User: This site is hard to read chemically. Its strands set arginines close to glutamates and aspartates, with small greasy patches between them, and the neighbouring loops add prolines and a histidine. A binder has to answer charges of both signs and still find something nonpolar to cover. The target is a DUF6156 family protein from Betaproteobacteria, possibly one domain of it, and the binder is a nanobody. Each chain is numbered sequentially from its first residue.
Target sequence: MSAAEAEAPPHSVRCFLTYSGVKLPLQLSQELDSTALRHRNTYFRAEYDAQRRMLRCDKIVYGEVEMCHDYRWADDGTLREAVYTSVHDENGPQVLSFGG
Starting nanobody: QVQLVESGGGLVQAGGSLRLSCAASGFKSEISSVYWYRQAPGKEREWVAAIFLRQGIKEYADSVKGRFTISRDNAKNTVYLQMNSLKPEDTAVYYCYVVSSREYWGQGTQVTVSA
What does this first parent hold on to, and what kind of evidence is there?

Model: Nothing here has been made or tested in a laboratory: the structures are modelled, and every effect on binding is a prediction. In the model, CDR1 serines hydrogen-bond to the target's E47 and E64. In CDR2, F52 and I57 cover the target's L55, while R54 pairs with its D70. In CDR3, E103 forms a salt bridge with the target's R45.

User: Start in CDR3, with Y97I/S101W. What happens?

Model: Predicted binding is greatly reduced, so the parent stays. Y97 makes only slight contact with the target's V13, but S101 matters more: its backbone hydrogen-bonds to R45 and it sits against E64. With both swaps, the model finds no placement it trusts. Tryptophan's bulk may be too much where a serine fitted, though the pair can't be separated.

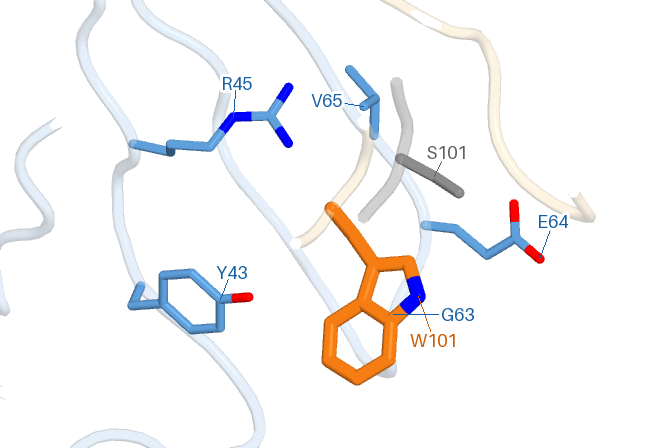
Close-up of S101W, with the old side chain gray, the new one orange and the target's Y43, R45, G63, E64 and V65 blue. These views use one predicted model apiece and draw its polar contacts as dashes; a bond that most other predictions lack is treated as absent in the text.

User: And two charged CDR2 residues, in R54E/E59N?

Model: Predicted binding is again much reduced, and the parent is kept. R54 forms a salt bridge with the target's D70, although it also lies near the like-charged R56. E59 rests on D49 and A50 and hydrogen-bonds to the backbone of A50. The variant has no reliable pose. R54E would put a negative charge where a positive one met D70, a likely problem, but E59N may share the blame.

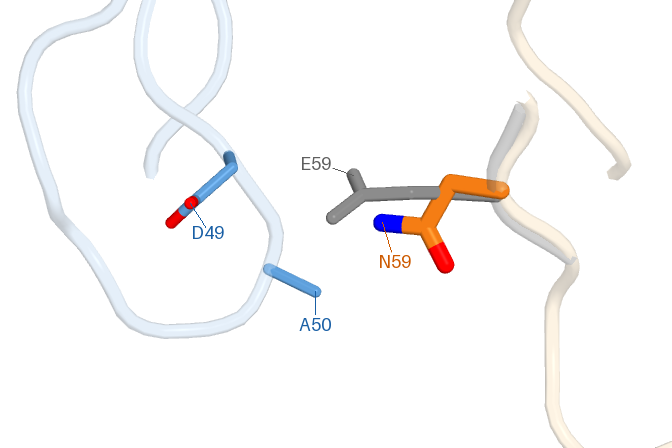
Close-up of E59N laid onto the earlier design's pose, with the target's D49 and A50.

User: In CDR1, how does S32P do?

Model: Badly: predicted binding is greatly reduced by this single swap, and the parent is unchanged. S32 hydrogen-bonds to the target's E47 and lies against R56. Proline's side chain can't hydrogen-bond, which probably matters beside two charged residues. The variant's own contacts can't be read, because its modelled position is uncertain.

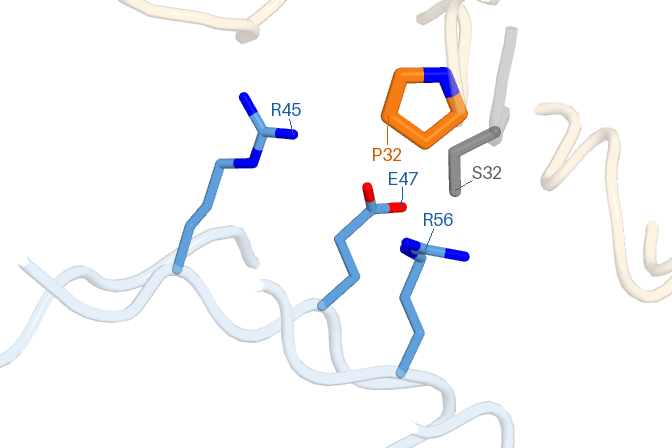
Close-up of S32P beside the target's R45, E47 and R56.

User: Back in CDR3, S100R adds a long positive side chain. Does it help?

Model: No, predicted binding is reduced, though less severely than in the variants so far, and the parent stays. The new arginine does gain a salt bridge with the target's D58, and the backbone bond from position 100 to R45 survives. But R100 also crowds the like-charged R56, and the whole pose shifts. S29 loses its bond to E64, S32 its bond to E47, and Y35 its packing on V13. One new salt bridge apparently doesn't repay those losses.

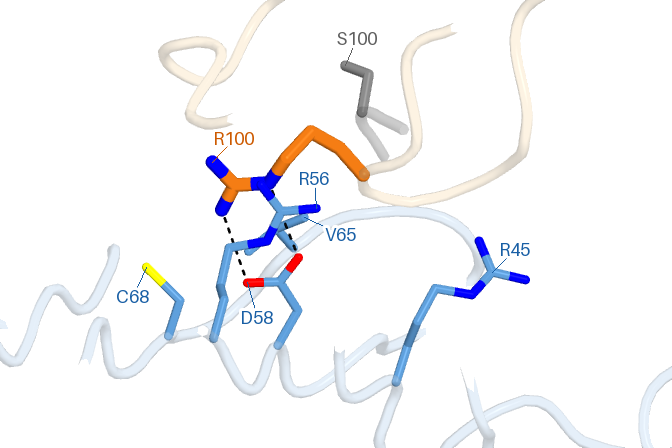
Close-up of S100R, with the target's R45, R56, D58, V65 and C68.

User: F52L, in CDR2, trades one greasy side chain for another. Is that tolerated?

Model: It isn't: predicted binding is much reduced, and F52 remains in the parent. The phenylalanine covers the target's L55. Leucine is nonpolar too, so greasiness alone seems not to be enough; the likelier loss is the broad aromatic face. No dependable pose remains to show what L52 would touch.

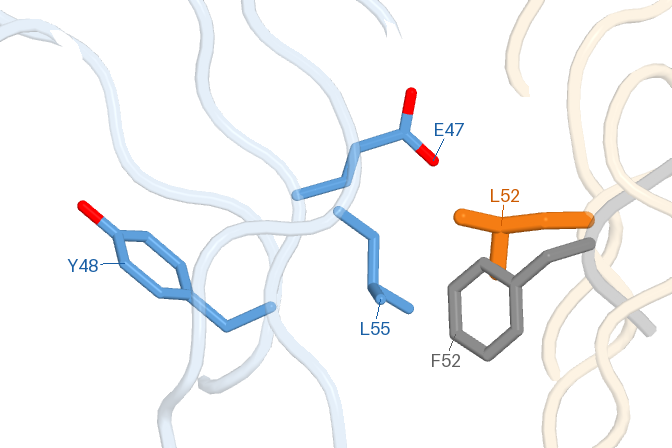
Close-up of F52L, with the target's E47, Y48 and L55.

User: What about R54A, which removes the CDR2 arginine's charge altogether?

Model: Predicted binding is improved, and R54A is carried forward into a new parent. The salt bridge with the target's D70 goes, but A54 still packs on D70, and its backbone now hydrogen-bonds to R72. The swap also removes a positive charge from beside R56, and relief from that repulsion may outweigh the lost salt bridge.

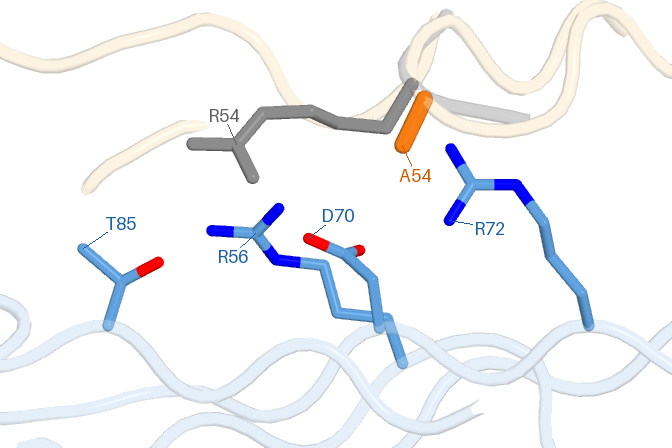
Close-up of R54A, with the target's R56, D70, R72 and T85.

User: On that parent, S29K/F52D puts a charge in CDR1 and another in CDR2. The result?

Model: Predicted binding is greatly reduced, and the R54A parent stands. S29 only grazes the target's E64, while F52 now covers both H11 and L55. The model can't place the variant with confidence. Aspartate is small and charged, a poor substitute for an aromatic ring over leucine, but the effect of S29K isn't isolated.

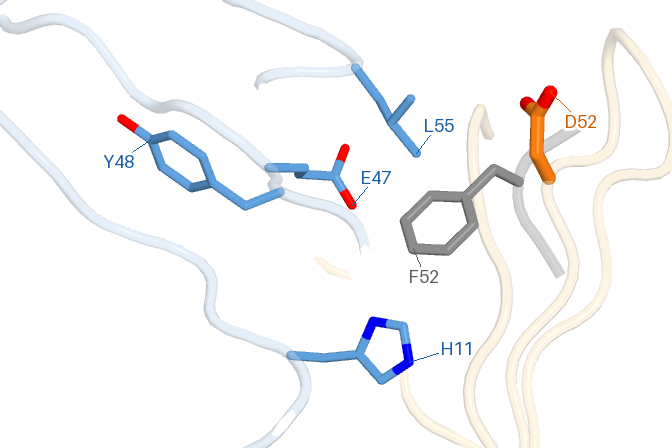
Close-up of F52D laid onto the earlier design's pose, with the target's H11, E47, Y48 and L55.

User: A50S/F52P also changes position 52, along with its CDR2 neighbour. How does it fare?

Model: It fares no better: predicted binding is much reduced and the parent is retained. A50 has only a light touch on the target's H11, whereas F52 packs on H11 and L55. Proline is nonpolar but lacks the aromatic ring, which may be why the interface can't be modelled reliably. A50S could contribute as well.

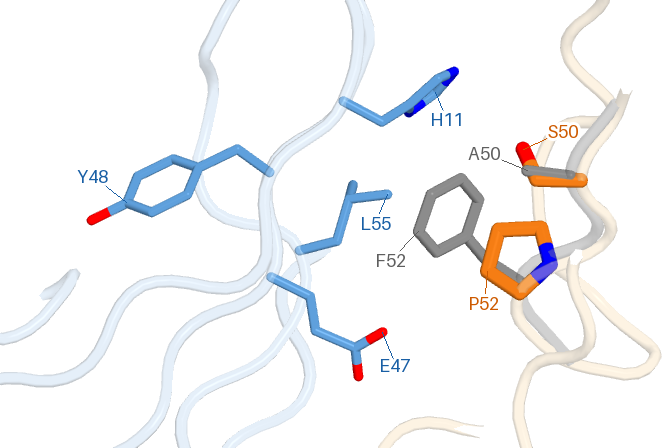
Close-up of A50S/F52P laid onto the earlier design's pose, with the target's H11, E47, Y48 and L55.

User: S33T, in CDR1, adds just one methyl group. Does so small a swap register?

Model: Strongly: predicted binding is greatly reduced, and S33 stays in the parent. The threonine keeps the hydrogen bond to the target's E47, so that contact doesn't explain the result. The one recorded loss is next door, where S32 no longer hydrogen-bonds to R56. That seems a small change for so large an effect, and the cause remains unclear.

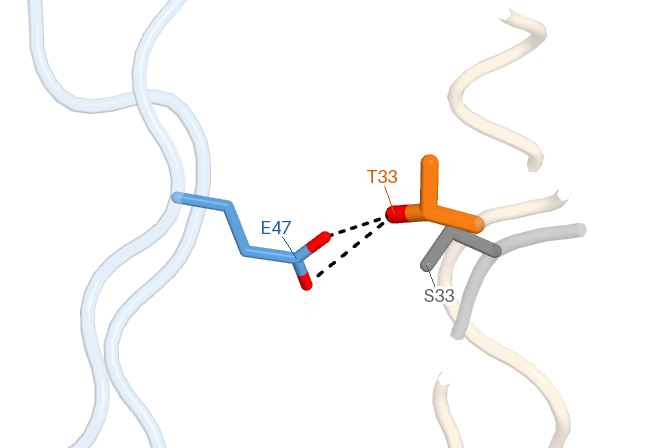
Close-up of S33T beside the target's E47.

User: In CDR2, Q55E keeps the size and changes the charge. What follows?

Model: Predicted binding is much reduced, and the parent doesn't change. The side chain of Q55 hydrogen-bonds to the target's backbone at L55 and Y71, and it also packs on R72. Glutamate gives up the neutral amide for a negative charge, and losing that amide probably upsets the pairing with the backbone. The variant's pose is too uncertain to show more.

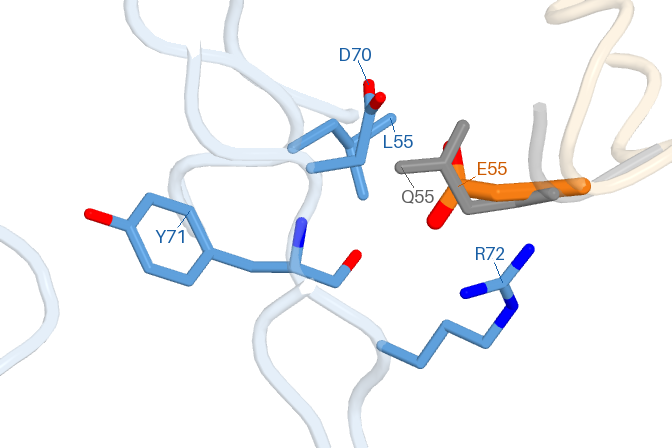
Close-up of Q55E laid onto the earlier design's pose, with the target's L55, D70, Y71 and R72.

User: And E103T, which takes a negative charge out of CDR3?

Model: Predicted binding is greatly reduced, so E103 is kept. It packs on the target's R45 and forms a salt bridge with it. Threonine is uncharged and can't replace that bridge, the most likely reason that the model loses a confident pose.

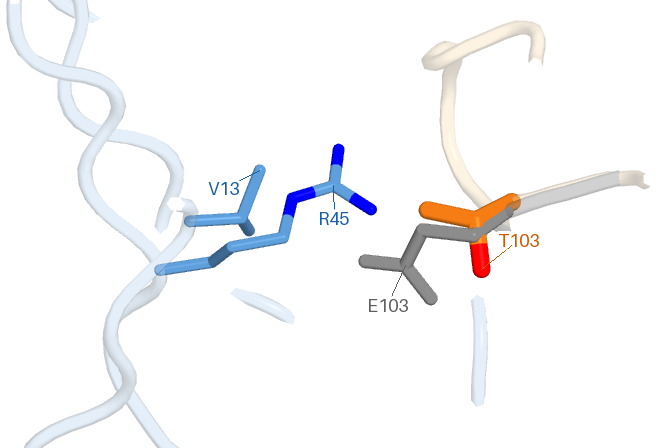
Close-up of E103T laid onto the earlier design's pose, with the target's V13 and R45.

User: V99F/S100N enlarges two neighbouring CDR3 side chains. Is there room?

Model: Apparently not: predicted binding is much reduced, and the parent holds. V99 packs on the target's R45 and E47, and the backbone of S100 hydrogen-bonds to R45. With both swaps, no trustworthy pose emerges. Added bulk in a close-fitting stretch is a plausible cause, but neither swap can be singled out.

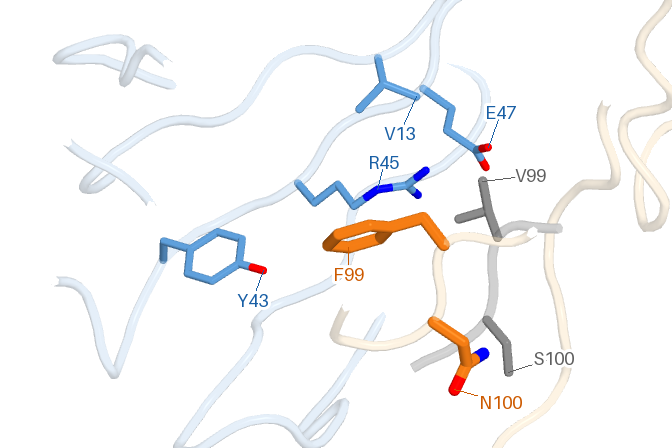
Close-up of V99F/S100N, with the target's Y43, R45, E47 and V13.

User: S29H/E30P changes two adjacent CDR1 residues. What does the pair do?

Model: Predicted binding is improved, and both swaps join R54A in the parent. S29 hardly met the target's E64 and E30 had no steady contact. Now H29 packs on V65, while P30 packs on C68 and T85 and its backbone hydrogen-bonds to R56. The pose shifts, bringing Y35 onto P9 and W47 onto E7 and A8. There is a price: S33 and Y35 lose their bonds to E47, and S32 its bond to R56. The added nonpolar cover may explain the gain, which belongs to the pair.

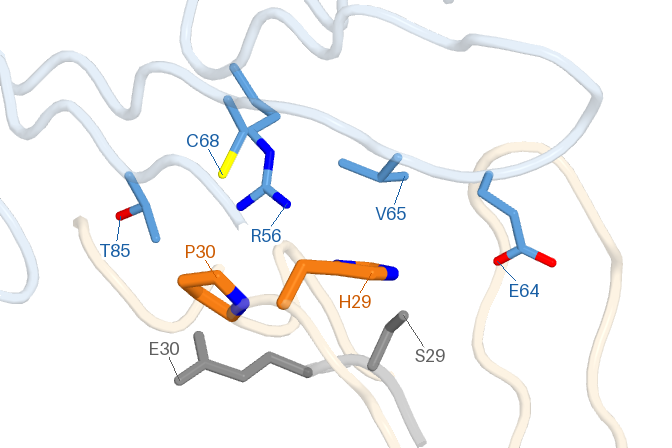
Close-up of S29H/E30P, with the target's R56, E64, V65, C68 and T85.

User: P30S then tests that new proline alone. Does serine serve as well?

Model: It doesn't: predicted binding is reduced, and P30 stays. Serine keeps the backbone hydrogen bond to the target's R56 and even adds one from its side chain. What disappears is the packing on C68 and T85, so nonpolar cover seems worth more here than another polar contact.

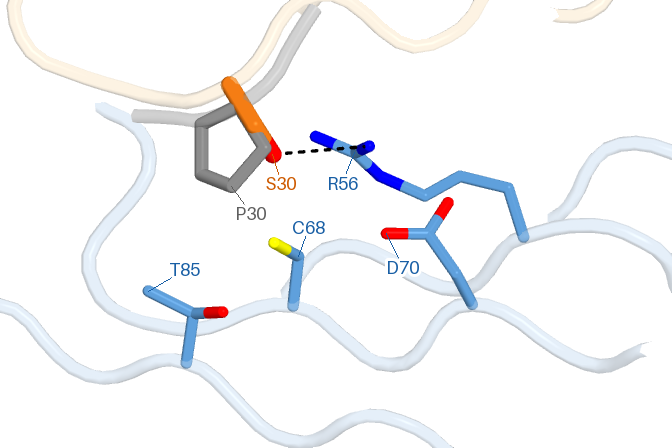
Close-up of P30S, with the target's R56, C68, D70 and T85.

User: Position 55 again, this time as Q55I, which is greasy rather than charged. How does that turn out?

Model: Predicted binding is greatly reduced, and Q55 remains. Its side-chain bonds to the target's backbone at L55 and Y71 vanish, and I55 packs on D70 instead. The pose moves, costing H29 its contact with V65 and P30 its contacts with R56 and C68. Isoleucine, like glutamate, lacks the neutral amide, the probable common fault.

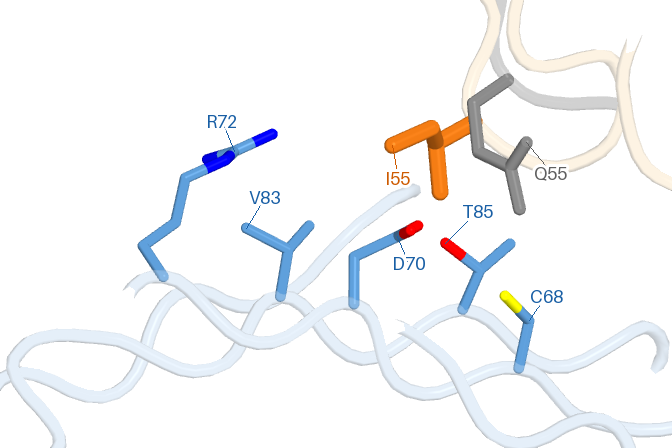
Close-up of Q55I, with the old binder laid onto the new pose and the target's C68, D70, R72, V83 and T85.

User: S100Y offers CDR3 a large aromatic. Does it find a use?

Model: It finds contacts, yet predicted binding is much reduced and the parent stays. Y100 packs on the target's V65, its backbone bond to R45 persists, and H29 gains contacts at V65, T85 and S86. Against that, P30 comes off C68 and T85, and S101 comes off I60. The ring's bulk probably displaces neighbours that were better placed.

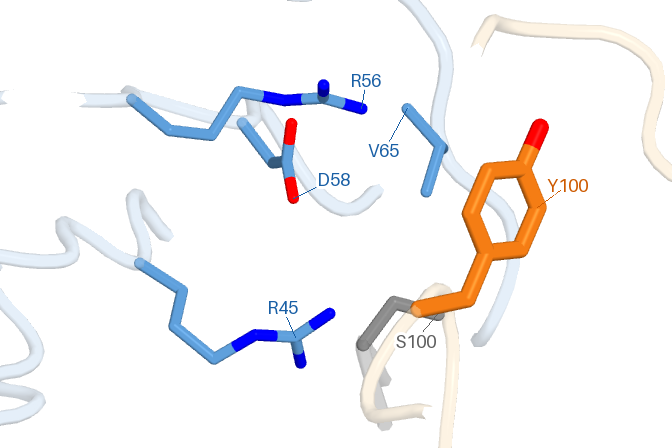
Close-up of S100Y, with the target's R45, R56, D58 and V65.

User: S33T again, now on the parent carrying S29H/E30P and R54A. Same answer as before?

Model: No, this time predicted binding is improved, and T33 is carried forward. In this shifted pose S33 had only brushed the target's E47; T33 hydrogen-bonds to it. E59 also gains hydrogen bonds to the side chain and backbone of H11. Threonine's slightly larger size may help it reach E47 here. The earlier reversal shows that the value of this swap depends on its surroundings.

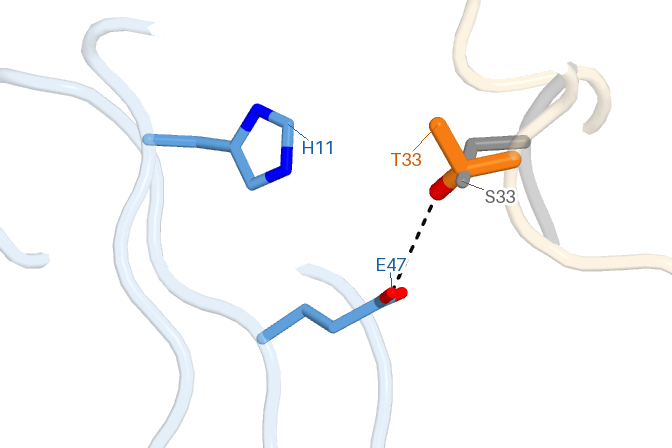
Close-up of S33T in the later parent, with the target's H11 and E47.

User: Which design is the overall best, then?

Model: The last parent, carrying S29H/E30P/S33T/R54A. Its predicted binding is far improved over the starting nanobody, with a confidently modelled interface.
Final design: QVQLVESGGGLVQAGGSLRLSCAASGFKHPISTVYWYRQAPGKEREWVAAIFLAQGIKEYADSVKGRFTISRDNAKNTVYLQMNSLKPEDTAVYYCYVVSSREYWGQGTQVTVSA

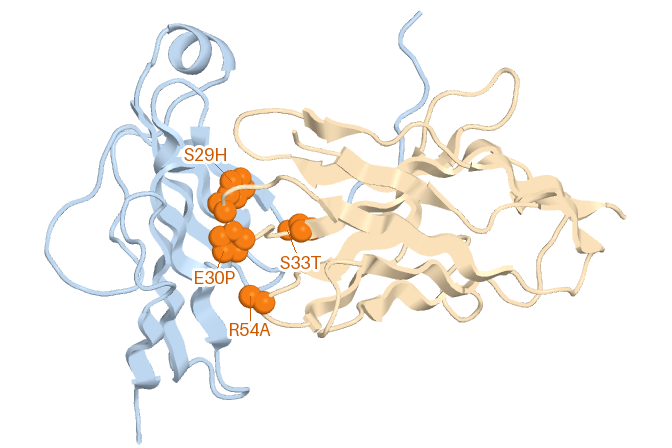
The whole final complex, target pale blue and binder pale orange, with the side chains that differ from the start as orange spheres.

User: So what does this target want from a binder?

Model: In CDR1, the predictions favor nonpolar cover at position 30, where proline meets the target's C68 and T85; histidine at 29 came with it and wasn't tested alone. Small hydroxyl side chains suit 32 and 33, facing E47, but threonine at 33 helps only in the later pose.

In CDR2, they favor phenylalanine at 52, over the target's H11 and L55; leucine alone fails, and aspartate and proline fail in pairs. Position 55 wants glutamine's neutral amide for the target's backbone, neither a charge nor plain grease. Small, uncharged alanine suits 54, near R56.

In CDR3, serine is favored at 100, where the backbone does the bonding: arginine and tyrosine both cost predicted binding, and asparagine fails alongside V99F. Glutamate at 103 looks important for R45 in the parent where it was tested, though that salt bridge isn't among the final design's contacts, where R102 pairs with E64 instead.

The things to avoid are extra positive charge near R56, bulk in the middle of CDR3, and any new contact that drags the rest of the interface out of place.